# Side-chain substitutions in a nanobody against a DUF2147 protein

The target was a bacterial DUF2147 domain-containing protein.

Target sequence: MIKNVLTLTLTLSAGLLSLAAHAQMSPVGLWRSIDDATQQPKAEIRITPKAGGGLSGVVERSLATTPSPEPNCTLCTDDRKGQPKIGMEIIRGGQQSDGKAVWEGGKILDPENGKNYSLRLTPIDGGKKLEVRGFIGAPLLGRTQTWIRVQ

Starting nanobody, numbered sequentially along its chain: EVQLVESGGGVVQPGGSLRLSCAASGFTISRHEMYWYRQAAGIERELIASILKSGTTDYADSVKGRFTISRDNSENTMYLQMNSLRAEDTGLYYCVKRELGSSFERYHEPELHWGQGTLVTVSS

Modelled complex:
């Protein structure tokens, strides 16, 4: 009885520590995007794993001080056309590269212009920040945002 | 005033090495994505290397494994170490700063500030 209780406690503790460490160096979580030019927060994006693999990133709320004049994605050309920008899934897909804290192969939508970009996600600064690189063709020709972890 | 001043170009034999420098003033180099471009005579400019604010680097296939972009934030200076140089590496090499404005609505319209260029000639 005592051995089983100690084994269960140690197993649970080890499992929790393992999950916590994994979550830190992962794009999964709640993130705050920052406008580089103004340094103001723009939005909160929740990234979650999908059943069957890949990631989903949803805009949970706007942090902009001025409401958008167009709240719907009128320039989207897929299933998101005409849908509200808040609540929209803007990140779809992505797979972790073997042995690296880098997620590739996904897409990120810009709801302001309706364009999808290839996406590279890299947790940095011990998982406190997320390097979000959107590109067409090669990553070399992309643009990067740095998001700040909230959760 | 933003200024980018390249130096370190010159004449070198095939297989040789050069180190280019880009002294930046009027802005903090580590707050911007920075690039090296090159242009051979009669050809459009080619983006060959980038360094992100985080220090992450990317390269064109034509230079990958031979060239290394780096920076020294305390000196506000960017570098390009060029090894195993080839005749096709001959050209004018530019240091380039990308403007701030990383919102989604600006992904497709970047503004770039260019240095004057430094000439690299690879010949026997």
């Amino acid at each position: 009885m005592i051995k089983n209780v100690l084994t269960l406690t140690l197993t649970l503790s080890a499992g929790l520590l393992s999950l916590a460490a994994h979550a830190q160096m992962s794009p999964v979580g709640l993130w705050r995007s920052i406008d580089d030019a103004t340094q103001q927060p723009k939005a909160e994006i929740r990234i979650t794993p999908k059943a069957g693999g890949g990631l989903s990133g949803v805009v949970e709320r706007s942090l902009a001080t001025t409401p958008s004049p167009e709240p719907n994605c009128t320039l989207c050309t897929d299933d998101r056309k005409g849908q509200p920008k808040i609540g929209m899934e803007i990140i779809r897909g992505g797979q972790q590269s073997d042995g690296k804290a880098v997620w590739e192969g996904g897409k990120i939508l810009d709801p302001e212009n309706g364009k999808n970009y290839s996406l590279r996600l890299t947790p940095i600064d011990g998982g406190k920040k997320l390097e979000v690189r959107g590109f067409i063709g090669a990553p070399l020709l992309g643009r990067t945002q740095t998001w700040i972890r909230v959760q | 005033e933003v200024q980018l001043v390249e130096s370190g170009g010159g004449v070198v034999q095939p297989g040789g090495s050069l180190r280019l420098s880009c002294a930046a003033s009027g802005f903090t180099i580590s707050r911007h994505e920075m690039y090296w471009y090159r242009q051979a005579a009669g050809i459009e400019r080619e983006l060959i290397a980038s360094i992100l604010k985080s220090g992450t680097t990317d390269y064109a296939d034509s230079v990958k494994g031979r060239f290394t972009i780096s920076r020294d934030n305390s000196e506000n200076t960017m570098y390009l170490q060029m090894n195993s140089l080839r005749a096709e590496d001959t050209g004018l090499y530019y240091c380039v700063k990308r403007e701030l404005g990383s919102s989604f609505e600006r992904y497709h319209e970047p503004e770039l500030h260019w240095g004057q260029g430094t000439l690299v000639t690879v010949s026997s």

All structures and outcomes below are computed predictions that have not been verified by measurement.

## 1. E99->V and E105->H

In the binder's CDR3, E99 grazed target R143, and E105 lay near the like-charged target D110. The variant was predicted to bind far less avidly than the starting design, which remained the running best. It could not be placed reliably on the target, so the loss went unexplained.

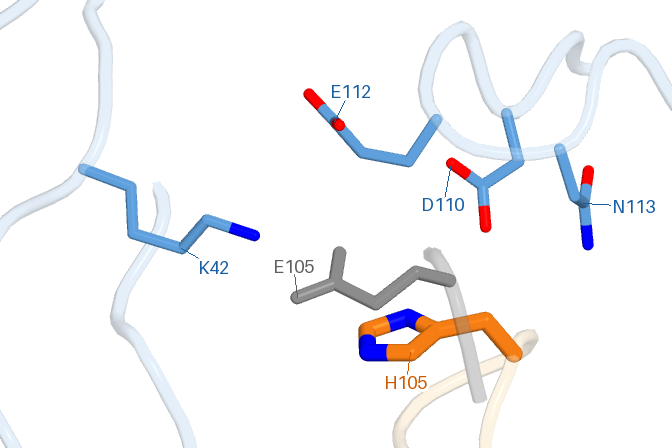
E105->H near target K42, D110, E112 and N113, with the old side chain gray, the new one orange and target residues blue. Throughout, dashed lines are the polar contacts of just the one model drawn; the description keeps to bonds found in a majority of the models.

## 2. K53->R and G101->T

K53 in CDR2 formed a salt bridge with target D36, while the backbone of G101 in CDR3 hydrogen-bonded to target R143. Set against the running best, the variant was a weaker predicted binder and was dropped. R53 kept the bridge and bonded to target T146, but T101 lost the backbone bond. Threonine may have constrained the loop, although neither substitution was tested alone.

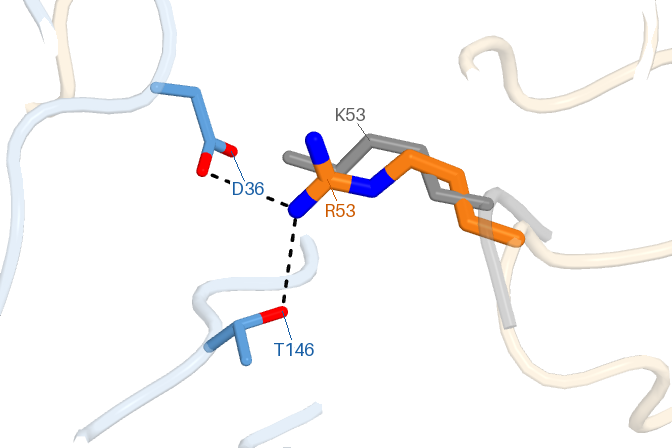
K53->R with target D36 and T146.

## 3. S54->M and Y59->V

In CDR2, S54 rested against target I124 and hydrogen-bonded to target E131, while Y59 brushed target L140. With both substitutions, the modelled complex seemed much more loosely bound, and the running best stood. No dependable pose emerged. Losing the serine hydroxyl was one possible cause.

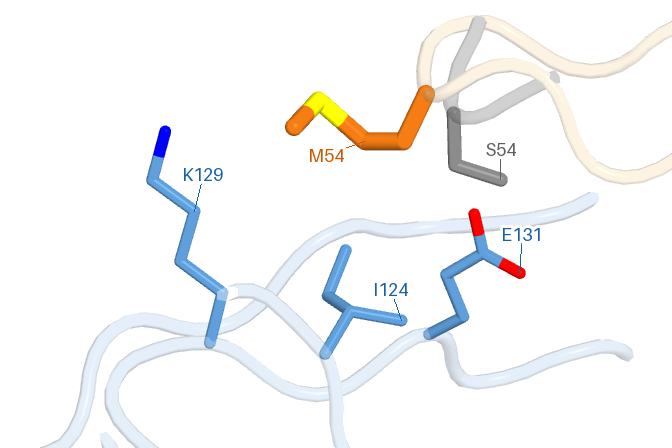
S54->M with target I124, K129 and E131.

## 4. S102->Y

The backbone of S102 in CDR3 hydrogen-bonded to target Q145. S102->Y made essentially no difference to predicted binding and was not kept. The tyrosine lay against target S33, I34, D35, K42 and Q145, bonding to S33 and, through its backbone, D35. These gains may merely have offset the lost bond.

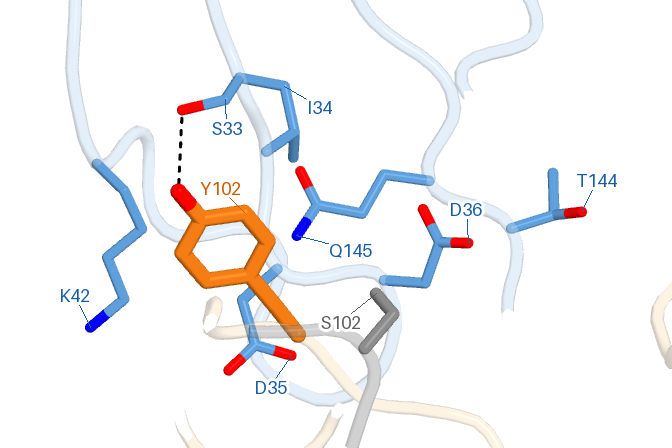
S102->Y with target S33, I34, D35, K42 and Q145.

## 5. T56->R and F104->V

T56 in CDR2 hydrogen-bonded to target E131, and F104 in CDR3 pressed against target I108 and Q145. Against the running best, the variant lost heavily on predicted affinity and was discarded. Its placement was uncertain, but arginine may have been too long, or valine too small to replace the ring.

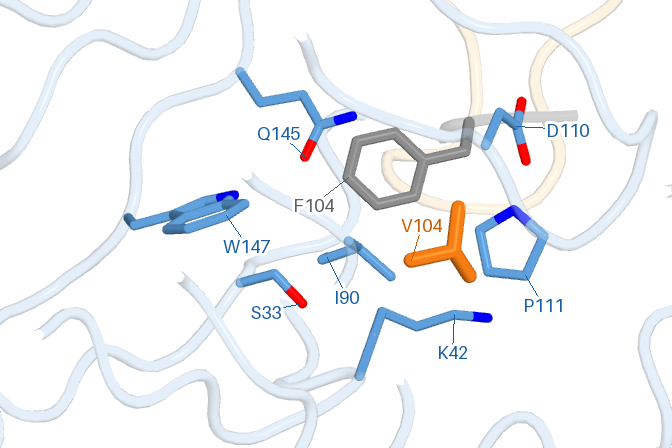
F104->V with target K42, D110, Q145 and W147.

## 6. Y59->A and F104->M

Binder Y59 only skimmed target L140, whereas binder F104 sat against target I108 and Q145. The variant was expected to bind far less avidly than the running best, which was retained. No reliable structure resulted. Flexible methionine may have replaced the flat ring poorly, or Y59 may have supported the nanobody's own fold.

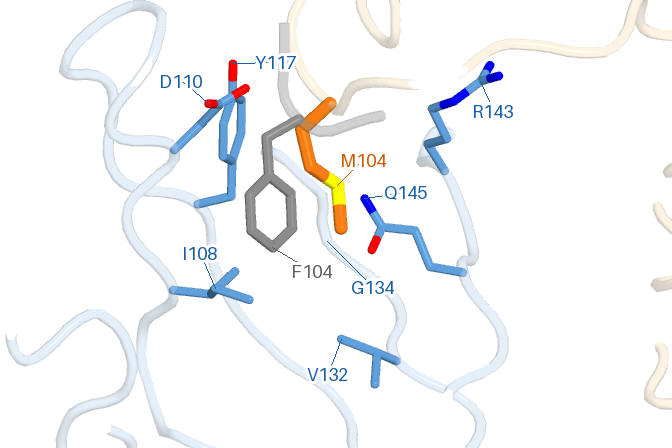
F104->M with target I108, Y117, V132 and Q145.

## 7. T56->K and H108->Y

Binder T56 bonded to target E131, while H108 in CDR3 had no lasting target contact. Compared with the running best, the variant was a much weaker predicted binder and was set aside. Its pose was unresolved. Both designs with a long cation at binder position 56 had fared badly, hinting that a short hydroxyl suited the nearby glutamate better, though each carried another substitution.

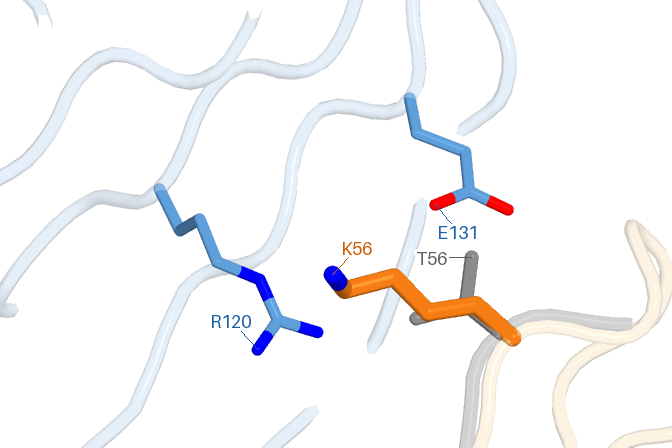
T56->K with target R120 and E131.

## 8. L52->F

L52 in CDR2 nestled against target E131, R133 and T144. With L52->F, the computed complex seemed far more loosely bound, so leucine stayed. There was no trustworthy pose to inspect, but the rigid ring was probably too bulky for this polar patch.

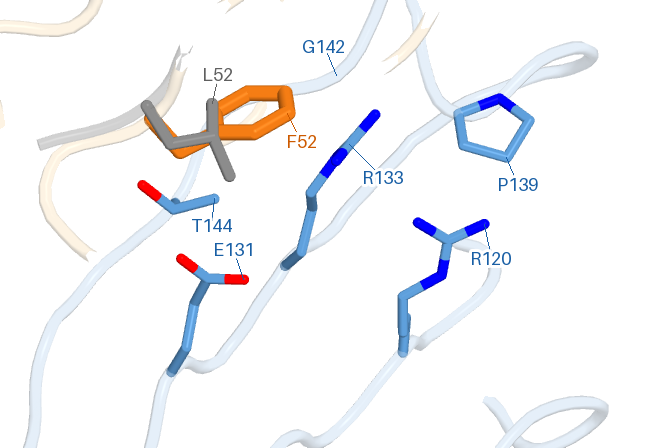
L52->F with target E131, R133 and T144.

## 9. H108->E

Binder H108 had no consistent partner on the target. H108->E left predicted binding about the same and was not adopted. E108 bonded to target R143 through its backbone, and its new charge apparently added little.

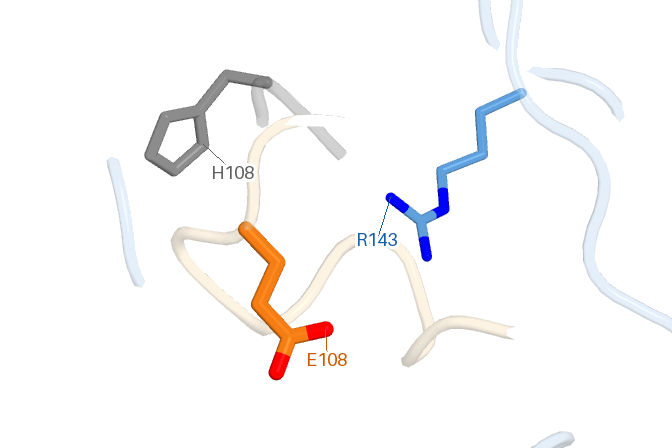
H108->E with target R143, the old binder overlaid on the new pose.

## 10. R98->Q

R98 in CDR3 leaned on target R143, bringing positive charges together. The R98->Q variant won on predicted affinity and became the running best. Q98 hydrogen-bonded to target R143 and the backbone of target G142. Elsewhere, binder Y35 met target L141, and binder S50 bonded to the backbone of target L140. The neutral amide probably helped by replacing repulsion with hydrogen bonding.

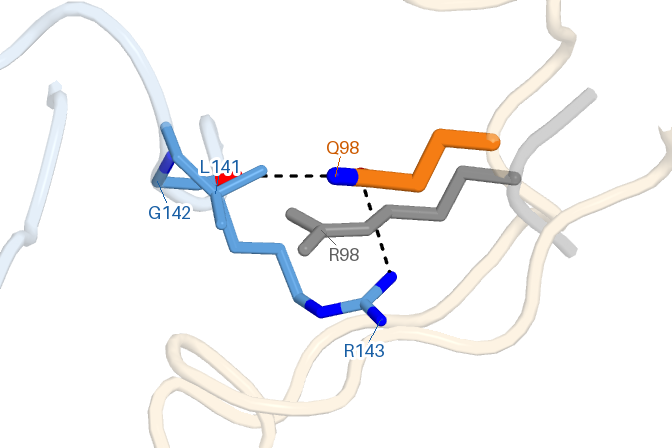
R98->Q with target L141, G142 and R143.

## 11. S54->G

Binder S54 hydrogen-bonded to target E131. The S54->G variant was predicted to bind less avidly than the running best, so serine remained. Glycine reached the same glutamate through its backbone, apparently an inadequate replacement for the hydroxyl.

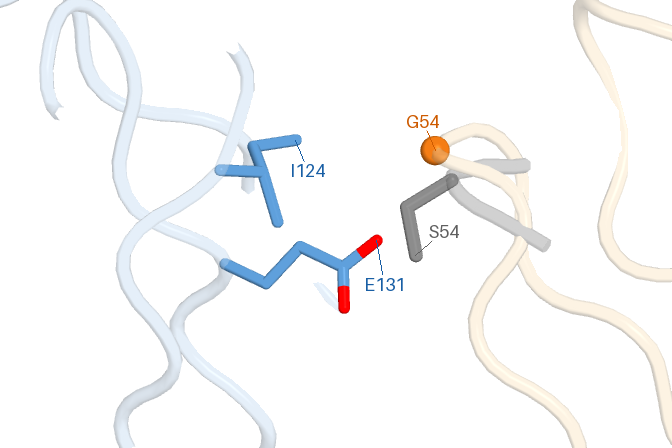
S54->G with target I124 and E131.

## 12. L100->G and Y107->P

In CDR3, L100 lightly touched target D36 and R143, while Y107 lay across target Y117, F135, I136, G142 and R143. Set against the running best, the variant was a much stronger predicted binder, and both substitutions were carried forward.

G100 made no persistent contact, and P107 kept the tyrosine's partners except target R143. Binder F104 gained contact with target V132, and binder D58 with target P139. Glycine permits unusual backbone angles and proline restricts them, so together they may have seated the loop better.

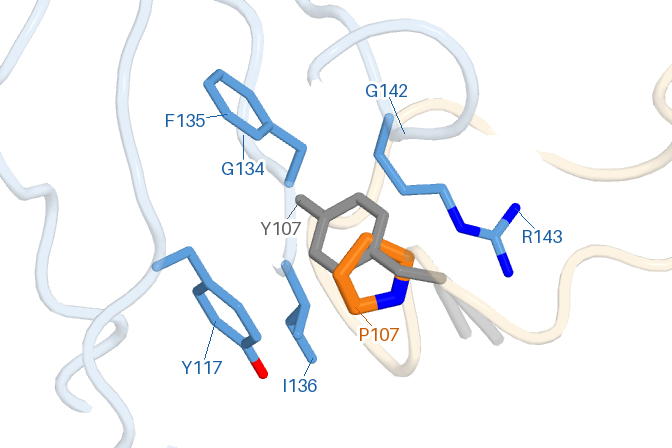
Y107->P with target Y117, F135, I136, G142 and R143.

## 13. S102->L and S103->T

Binder S102 touched target D36 and Q145, bonding to the latter through its backbone, while binder S103 grazed target R143. The pair made predicted binding much weaker and was rejected. L102 kept the bond but lost the packing, and T103 only brushed target R143 and Q145. Since tyrosine had earlier been tolerated at 102, bulk alone was an unlikely explanation.

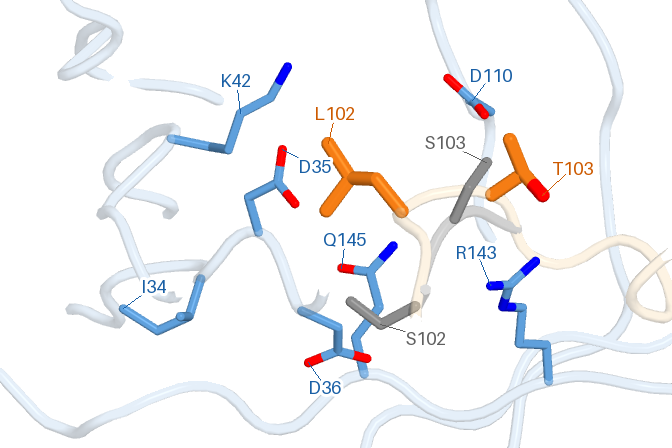
S102->L and S103->T with target D36, R143 and Q145.

## 14. E33->D and L52->T

E33 in CDR1 formed a salt bridge with target R133, and binder L52 rested on target E131 and R133. The variant beat the running best on predicted affinity and replaced it.

D33 kept the bridge and added hydrogen bonds to the side chain and backbone of target T144. T52 preserved the packing while bonding to target E131. Shorter polar side chains seemed to fit this charged patch, although their separate contributions were unknown.

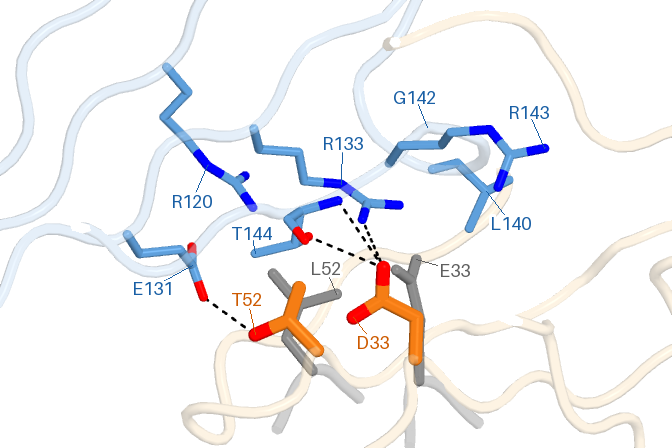
E33->D and L52->T with target E131, R133 and T144.

## 15. T52->Y

Binder T52 contacted target E131 and R133, hydrogen-bonding to the former. With T52->Y, the modelled complex seemed more loosely bound, and threonine was kept. Y52 bonded to target R133 instead, while binder D33 lost its links to target R133 and T144. As with phenylalanine, a ring here probably crowded the site.

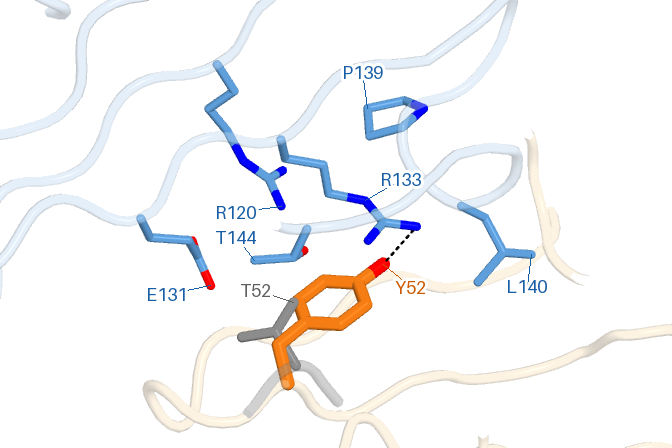
T52->Y with target E131, R133 and T144.

## 16. F104->Y and R106->H

Binder F104 sat among target I108, Y117, V132, G134, R143 and Q145, and R106 in CDR3 bonded to the backbone of target I136. The substitutions made predicted binding far weaker and were not retained.

Y104 kept most of the packing and bonded to target Q145, while H106 exchanged its bond for contact with target L141. Binder G101 and S102 lost bonds to target A37, D35 and K42, suggesting that one or both substitutions had shifted the loop.

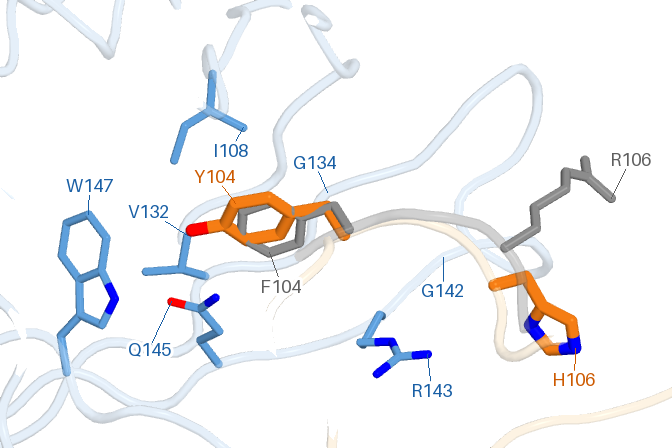
F104->Y and R106->H with target I108, V132, R143 and Q145.

## 17. S103->L and F104->W

Binder S103 hydrogen-bonded to target D110 and N113, and binder F104 occupied the site around target I108, Y117 and V132. Against the running best, the variant lost by a wide margin on predicted affinity and was dropped. L103 settled on target I108 and Q145, while W104 merely skimmed target D110 and E112. Tryptophan may have been too large for the site, leaving leucine to take part of it.

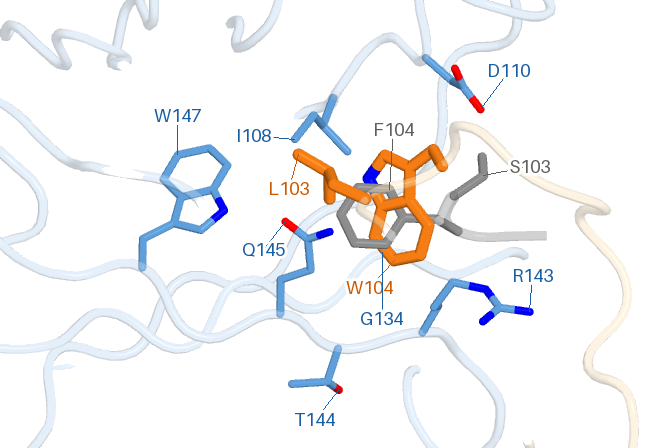
S103->L and F104->W with target I108, D110 and Q145.

## 18. P107->Y

Binder P107 now rested against target L141. The P107->Y variant was expected to bind far less avidly than the running best, so proline stayed. The restored tyrosine found no stable contact, and binder Y35, S50 and G101 lost interactions with target L141, L140 and A37, respectively. This lone reversal indicated that proline mattered in its own right, probably by shaping CDR3.

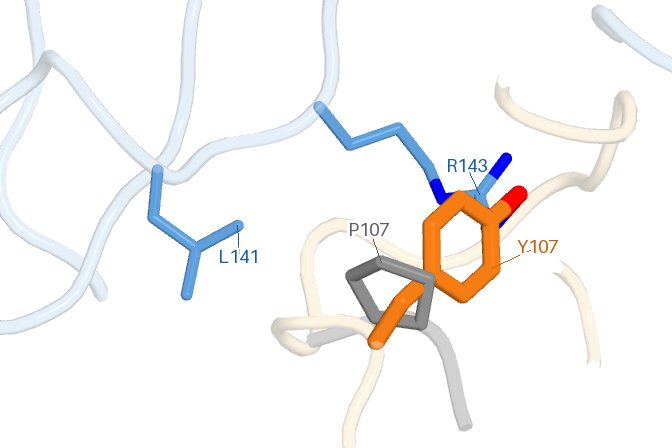
P107->Y with target L141 and R143.

## What the predictions favor

Design 14 was the best overall, with far stronger predicted binding than the start. It carried E33->D, L52->T, R98->Q, L100->G and Y107->P.

Final sequence: EVQLVESGGGVVQPGGSLRLSCAASGFTISRHDMYWYRQAAGIERELIASITKSGTTDYADSVKGRFTISRDNSENTMYLQMNSLRAEDTGLYYCVKQEGGSSFERPHEPELHWGQGTLVTVSS

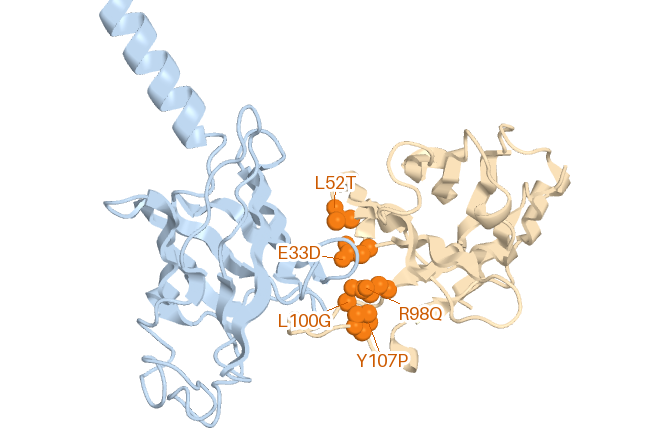
The final complex, with the target pale blue, the binder pale orange and the substituted side chains as orange spheres.

Around target E131, R133 and T144, the predictions favored short polar binder residues: aspartate at 33 and hydroxyls at 52, 54 and 56. Binder K53 and D58 added salt bridges to target D36 and R120, while binder Y35, L47 and S50 covered the hydrophobic target L140 and L141.

In CDR3, they favored a neutral amide at 98 near target R143, phenylalanine at 104 against target I108, Y117 and V132, and proline at 107, accompanied by glycine at 100. Binder S102, S103, E105 and R106 supplied the surrounding polar contacts.

The clearest things to avoid in the binder were aromatic rings at 52, loss of the hydroxyl at 54, arginine at 98 and tyrosine at 107. Long cations at 56 and replacements for F104 were also disfavored, though only ever tested alongside other substitutions.